User: The target is an NADH:ubiquinone oxidoreductase intermediate-associated protein 30 domain-containing protein from Lecanorineae: MNTTLQPYVLFGSTKPWLPPPWTTTDDRVRGGASQSYLSALPDNCANFHGHLDTSTLGGAGFASQFSPPEAAGTDKDGGDEERSWDLSAYDGIEVEVVGGKGDGKIYTLILKDEEAAGKRGDGREKAGINWEVDFKVGGEEGEGGGDVTRFFAPWKGFKATFRGKEKEDAGELKKGQVRRIGLMMRSYFGKQEGDFGVVLRAICARKTNAGEEGGAEERNAMDAVGRSQGSGPENTDTADHRPGKERGIGWIDWFSGLCTFRG

The starting binder is a nanobody: EVQLVESGGGVVQPGGSLRLSCAASGFTFSPIDMYWYRQAAGIERELIASISISGSAYYVDSVKGRFTISRDNSENTMYLQMNSLRAEDTGLYYCATDVKESGRYVSVWGQGTLVTVSS

The predicted pose of the binder on its target:
């Protein structure tokens, strides 16, 4: 087999993170006090960082950054239409994190596949559907420490939400028209809070490697059932199961692949 | 078939200027984003500048204020004006873009043009 589809870099590594700046959407739009930033770093890396406040909204909180509309794709661009990426040839999104040790927190990768819904009277964007997947940064100290840790999210791993709640009738992610990519830190109702930060080398679209599609069904089933099926009901509407300082690595690690642009 | 050809490299003294060109042929050039990369000896190729189809430019810190990227969509050509050149700007300069072929994105690279900054 002579052709392997190469990863397509969306941000970082061989593509710029900025300009224009990413759009901030923090819980301040609902009176909260959380704040996020996406800051350029040397070597075309970016730092997604900020502060997650859970005291102002009673344990709730979120801070997010979304890519600018004009960063997306080149396939159907016109001056009047939002740009999009057609990622239907790929199997998912990979996030590359710099360093071996993170803050142990759970971050959320977000895709938007619909045009913006317009703005509110205060100028902020109206809510739309988010396709979300979590990944945990750090939590396990690598003995030798690699330069980059990769988290791969297959399309089926993304769950649709609207205004922070799962939307089971959303159908399927329209991977042929991905318009924006977002990063979010959220509280899970007090289970995470405070200063956060992750240094990103790249976000790419890629095909699964040969071994990844054949991943063990047992392992996937165990991950899916482990914490969320604990005898306790899911606490309130906390997403699930990261009870504080977790061991890193989630289930995404078995899909680790390469999004490498070392030249 | 899309092809990119860089030109304009050469030898200059520190503080000098060069203007690089990247001519595209094959596919419809507009509307695509385009990029300049630099590769010094023994180092991986690095992004140094990009320009969107609308003309929005990005620069890495090491060249910001000294280099200017521009494009002429009617001529299918991108440019990099390099001023105040320094010895560390020495390297092979590539232009690149992404095209969509058969439902997937393919990166297209030029062959590179050599820039040498030496006294």
């Amino acid at each position: 087999m002579n052709t392997t589809l190469q990863p397509y870099v969306l941000f970082g590594s061989t593509k710029p993170w900025l300009p224009p700046p990413w759009t901030t959407t923090d819980d301040r739009v609902r009176g909260g006090a959380s704040q996020s930033y996406l800051s350029a770093l040397p070597d075309n890396c970016a730092n997604f960082h900020g502060h997650l406040d859970t005291s102002t909204l009673g344990g709730a909180g979120f801070a997010s950054q979304f890519s600018p509309p004009e960063a997306a794709g080149t396939d159907k661009d016109g001056g009047d239409e939002e740009r999009s990426w057609d990622l239907s040839a790929y199997d998912g999104i990979e996030v590359e994190v710099v360093g071996g040790k993170g803050d142990g927190k759970i971050y959320t990768l977000i895709l938007k596949d619909e045009e913006a819904a317009g703005k509110r009277g205060d100028g902020r964007e109206k809510a739309g559907i988010n396709w979300e997947v979590d990944f945990k940064v750090g939590g396990e100290e690598g003995e030798g420490g690699g330069d980059v840790t990769r988290f791969f999210a297959p399309w089926k791993g993304f769950k649709a939400t609207f205004r922070g709640k799962e939307k089971e009738d959303a159908g399927e992610l329209k991977k042929g028209q991905v318009r924006r990519i977002g990063l979010m830190m959220r509280s899970y109702f007090g289970k995470q809070e405070g200063d956060f930060g992750v240094v990103l080398r790249a976000i790419c679209a890629r095909k699964t490697n040969a071994g990844e599609e054949g991943g063990a069904e047992e392992r996937n089933a165990m991950d899916a059932v482990g914490r969320s099926q604990g005898s306790g009901p899911e606490n309130t509407d906390t997403a699930d199961h990261r009870p504080g300082k977790e061991r890193g690595i989630g289930w995404i690690d078995w899909f680790s692949g390469l999004c490498t642009f070392r030249g | 078939e899309v092809q990119l050809v860089e030109s304009g490299g050469g030898v200059v003294q520190p503080g000098g200027s060069l203007r690089l060109s990247c001519a595209a042929s094959g596919f419809t050039f507009s509307p695509i984003d385009m990029y300049w990369y630099r590769q010094a000896a023994g180092i991986e190729r690095e992004l140094i500048a990009s320009i969107s189809i609308s003309g929005s430019a990005y620069y890495v810190d090491s060249v910001k204020g000294r280099f200017t990227i521009s494009r002429d969509n009617s001529e299918n050509t991108m440019y990099l004006q390099m001023n105040s050149l320094r010895a560390e700007d020495t390297g092979l300069y590539y232009c690149a873009t992404d095209v969509k072929e058969s439902g997937r994105y393919v990166s297209v690279w030029g062959q590179g043009t050599l820039v040498t900054v030496s006294s």

Where do they meet?

Expert: The nanobody covers mostly target loops, including T14 to P19, D75 and R83 to Y90, along with Y8 on a strand. The site mixes charged side chains with prolines and aromatic rings. Numbering runs sequentially along each chain, without an antibody scheme. All structures and binding effects here are computed; none are measured.

User: The first candidate is D98F. In CDR3, D98 lies against target Y8, hydrogen-bonds to it and forms a salt bridge with target K15. Is D98F predicted to strengthen the binder's hold?

Expert: No, predicted binding gets far weaker, and no reliable pose emerges. Phenylalanine can supply neither the charge nor the hydrogen bond, which probably explains the loss.

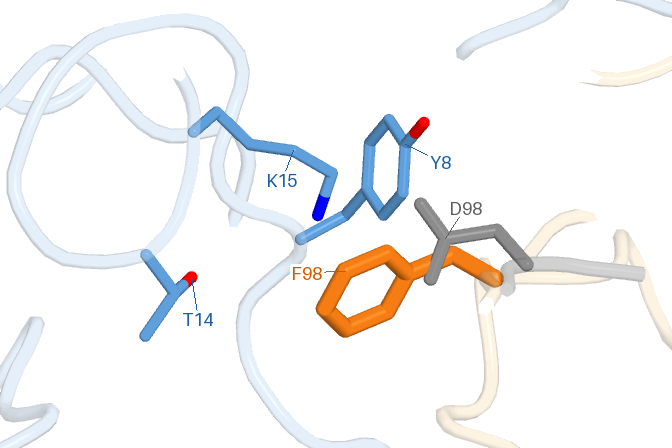
D98F on the earlier pose near target Y8, T14 and K15, with the old side chain gray, the new one orange and target residues blue. Throughout, dashed lines are the polar contacts of just the one model drawn; some don't hold up in repeat predictions, and the text doesn't count them.

User: In CDR1, P31 grazes target T74 and D77, and D33 pairs with target R83, which I53 in CDR2 also brushes. Would P31Q+D33N+I53M+D98N hurt the modelled grip?

Expert: Yes, it would greatly weaken predicted binding, leaving the binder's placement uncertain. Turning both aspartates into neutral amides removes the charges facing target R83 and K15. That is a plausible cause, though no mutation is isolated.

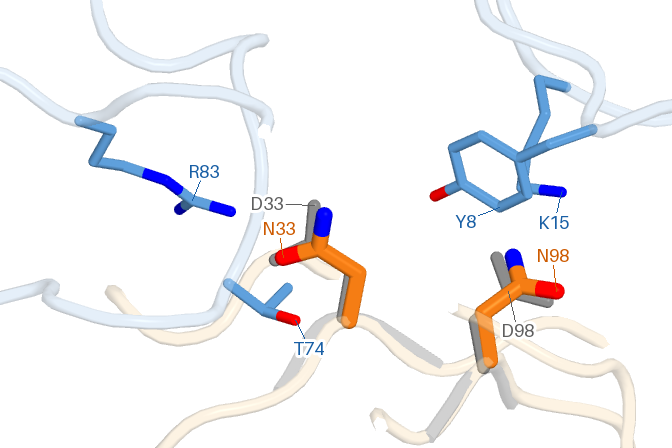
D98N and D33N on the earlier pose, with target Y8, K15, T74 and R83.

User: G103 in CDR3 only skims target A89. Does the G103F variant lose predicted affinity?

Expert: Yes, a great deal of affinity is expected to go, and there is no dependable pose to inspect. The ring may not fit, or the loop may need glycine's backbone freedom.

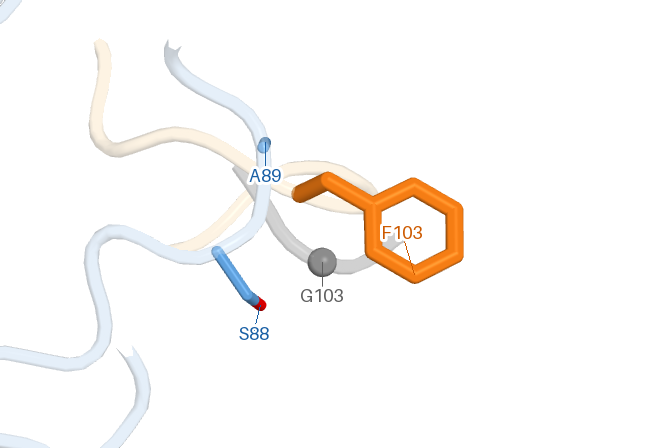
G103F on the earlier pose, with target S88 and A89.

User: Binder I53 makes only glancing contact with target R83. If we make I53R, do we lose predicted affinity?

Expert: No, we gain it in the prediction, so I53R joins the best design so far. R53 rests against target R83 and the pose shifts, with binder Y105 gaining contact with target T74 and losing its hydrogen bond to target D75. Neighboring positive charges would normally repel, so the contacts do not clearly explain the gain. Extra packing may outweigh that cost.

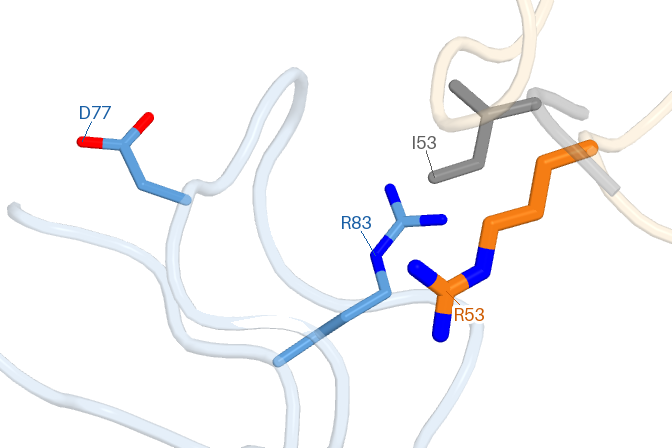
I53R with target D77 and R83.

User: R104 in CDR3 leans on target L5. Does adding R104L strengthen the computed hold?

Expert: Yes, it strengthens predicted binding and is carried forward. L104 sits against target A89, Y90 and K207. Leucine probably suits the nonpolar surfaces there, and it avoids putting a positive charge near that lysine.

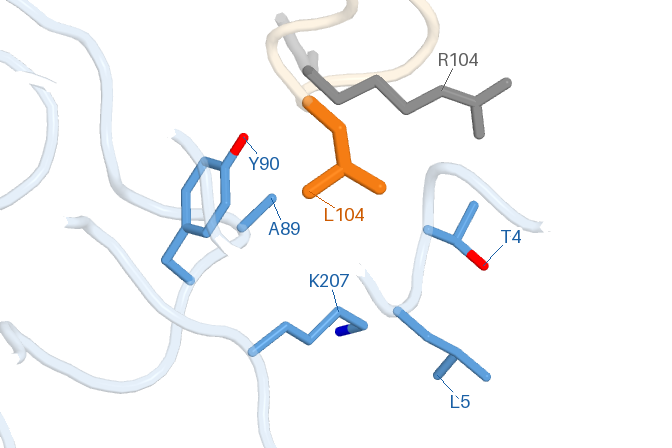
R104L with target T4, L5, A89, Y90 and K207.

User: Next is I32R+R53S+A57I+K100R. I32 in CDR1 has no steady partner. In CDR2, R53 lies against target R83 and A57 grazes target P19, while K100 in CDR3 forms a salt bridge with target D86. Would this variant hurt the predicted grip?

Expert: No, it is expected to improve it, and all four mutations enter the best design so far. R32 forms a salt bridge with target D75, S53 only brushes target R83, I57 still grazes target P19, and R100 keeps the bridge to target D86. The pose shifts, bringing binder S56 against target P19. The new charge pair and relief of repulsion may both help, but their effects cannot be separated.

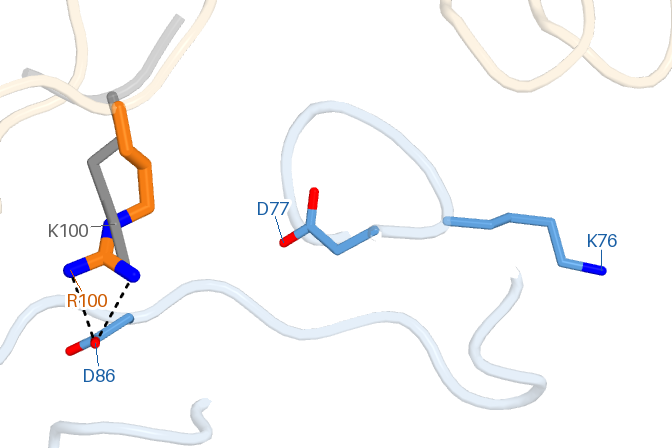
K100R with target K76, D77 and D86.

User: Binder R32 and D33 now pair with target D75 and R83. Binder G103 skims target D86, A89 and Y90, and binder L104 contacts target L5, A89 and Y90. Does R32Y+D33L+G103S+L104W lose computed affinity?

Expert: Yes, predicted affinity drops sharply, with no trustworthy pose. Losing two salt bridges, replacing the glycine or crowding the site with tryptophan could each contribute.

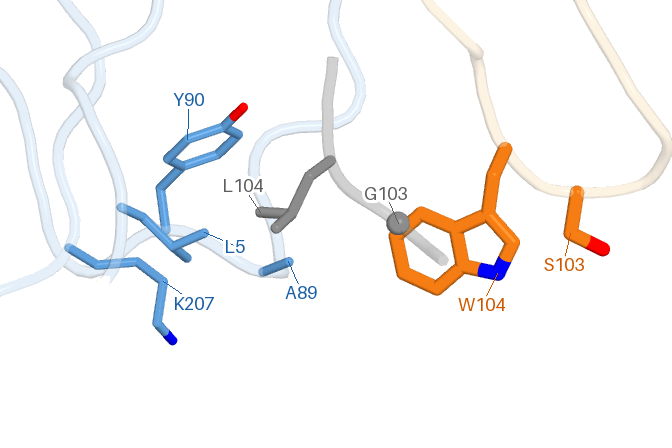
L104W and G103S on the earlier pose, with target L5, A89, Y90 and K207.

User: If we make G103S alone, changing just that lightly touching glycine, do we lose predicted affinity?

Expert: Yes, computed affinity falls steeply. S103 has no steady partner and the pose shifts. Binder D98 loses its hydrogen bond to target Y8, while binder S56 and Y105 come away from target P19 and T74, respectively. Since both small serine and large phenylalanine fare badly, the loop probably needs a shape or tight fit that glycine allows.

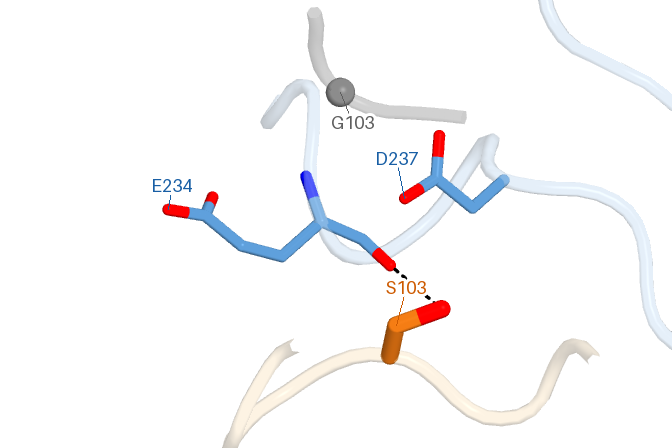
G103S with the old binder laid onto the new pose, showing target E234 and D237.

User: S30 in CDR1 and E101 in CDR3 have no steady contacts. Y58 in CDR2 touches target P16 and hydrogen-bonds to target N44, while binder D98 engages target Y8, K15 and T74. Does S30P+Y58W+D98F+E101S strengthen the modelled hold?

Expert: No, predicted binding gets much weaker, and the binder finds no convincing placement. D98F was very damaging alone in the starting design, so it may be enough here, though the other mutations could add to the loss.

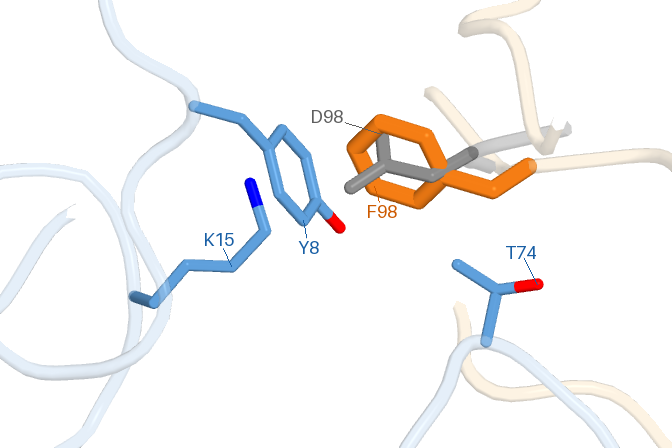
D98F on the earlier pose, with target Y8, K15 and T74.

User: Binder L104 rests on target L5, A89 and Y90. Would L104F hurt the predicted grip?

Expert: No, binding is expected to hold about steady, and leucine stays. F104 contacts target T4, A89, Y90 and K207, while binder Y105 loses its packing against target Y90. The patch seems to accept either hydrophobic side chain, with no clear benefit from the larger one.

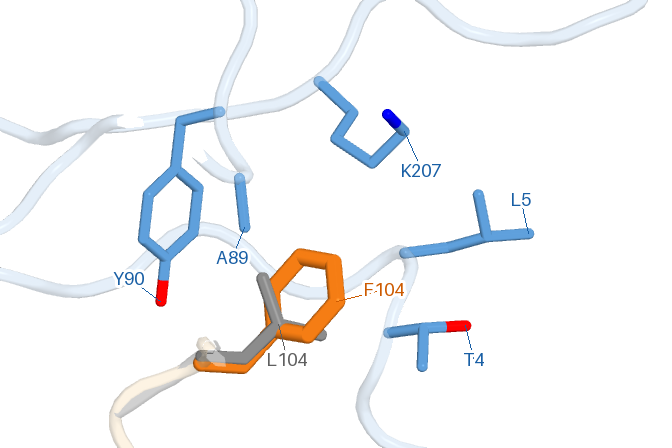
L104F with target T4, L5, A89, Y90 and K207.

User: S56 in CDR2 sits against target P19. Does the S56H variant lose modelled affinity?

Expert: No, predicted affinity is roughly preserved. H56 reaches both target P19 and P20, but the added contact brings no evident advantage, so the best design so far keeps serine.

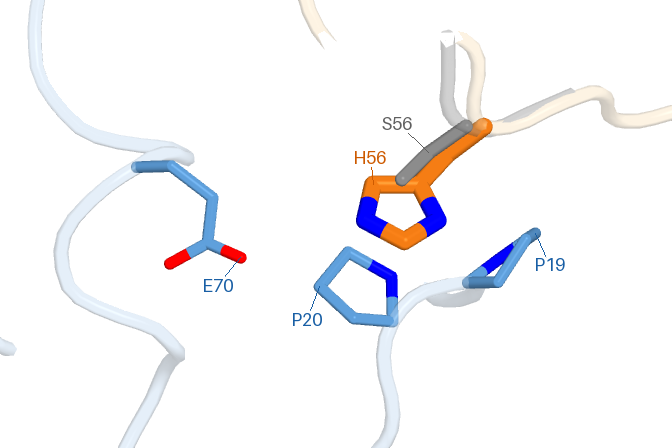
S56H with target P19, P20 and E70.

User: Binder D98 hydrogen-bonds to target Y8, pairs with target K15 and touches target T74. If we make D98E, do we lose predicted affinity?

Expert: Yes, it is predicted to fall a long way. E98 keeps the hydrogen bond and salt bridge but no longer touches target T74. Binder Y105 loses contact with target T74 and L87, while binder R100 gains contact with target D75. These changes only partly explain so large a drop. The longer side chain may disturb nearby packing, suggesting that length matters here as well as charge.

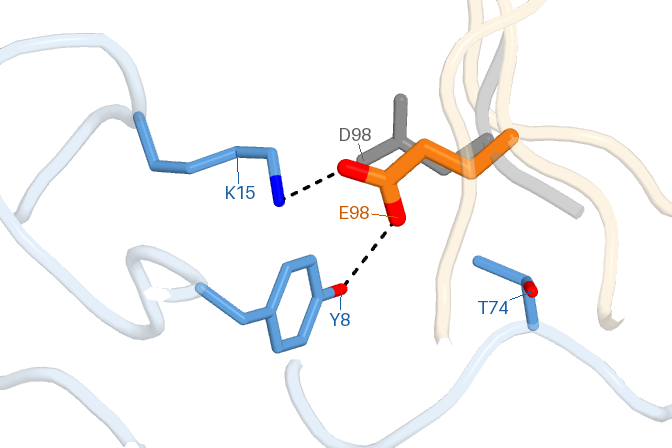
D98E with target Y8, K15 and T74.

User: Y105 in CDR3 nestles among target Y8, T74, W85, L87 and Y90. It hydrogen-bonds to the backbone of target D86, and its own backbone bonds to target Y90. Does Y105K strengthen the predicted hold?

Expert: No, modelled binding becomes far weaker, without a reliable pose. A flexible, charged lysine probably cannot replace a broad aromatic ring in these largely nonpolar surroundings.

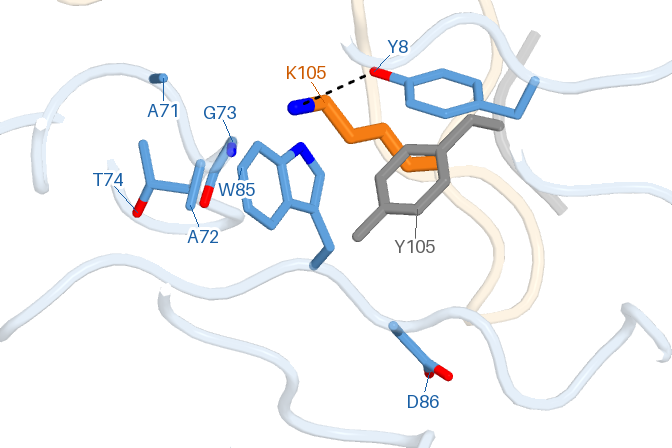
Y105K with target residues including Y8, T74, W85 and D86.

User: Y35 in CDR1 lies against target K15. Would Y35M hurt the computed grip?

Expert: Yes, it would weaken predicted binding, though less severely than Y105K. M35 hardly reaches target K15. The flat tyrosine ring likely supports the lysine's hydrocarbon chain better, and Y35 stays.

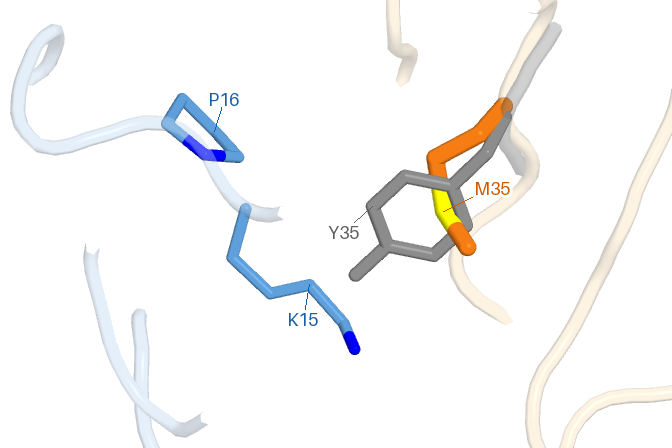
Y35M with target K15 and P16.

User: Which candidate is best overall?

Expert: The one carrying I32R+I53S+A57I+K100R+R104L relative to the start. Its predicted binding is far better, and its interface is modelled with confidence.

Its sequence is: EVQLVESGGGVVQPGGSLRLSCAASGFTFSPRDMYWYRQAAGIERELIASISSSGSIYYVDSVKGRFTISRDNSENTMYLQMNSLRAEDTGLYYCATDVRESGLYVSVWGQGTLVTVSS

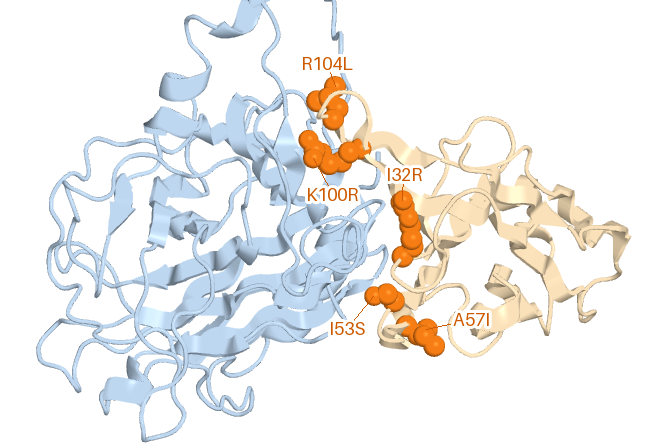
The whole final complex, with the target pale blue, the binder pale orange and side chains that differ from the start as orange spheres.

User: What does this target want from a binder?

Expert: The predictions favor a CDR3 with aspartate at 98 facing target Y8 and K15, glycine at 103, and tyrosine at 105 among the target's aromatic residues. Binder position 104 suits leucine or phenylalanine against target A89 and Y90.

Around that core, the favored design matches charges: binder R32 with target D75, binder D33 with target R83, and binder R100 with target D86, although none was varied alone. Tyrosine is preferred at binder position 35. Framework Y37 and L47, with CDR2 Y58, cover target T14 to P16, while binder position 56 accepts serine or histidine.

The predictions argue against lengthening or neutralizing binder D98, giving position 103 a side chain, placing positive charge at 104 or 105, or trading the ring at 35 for methionine.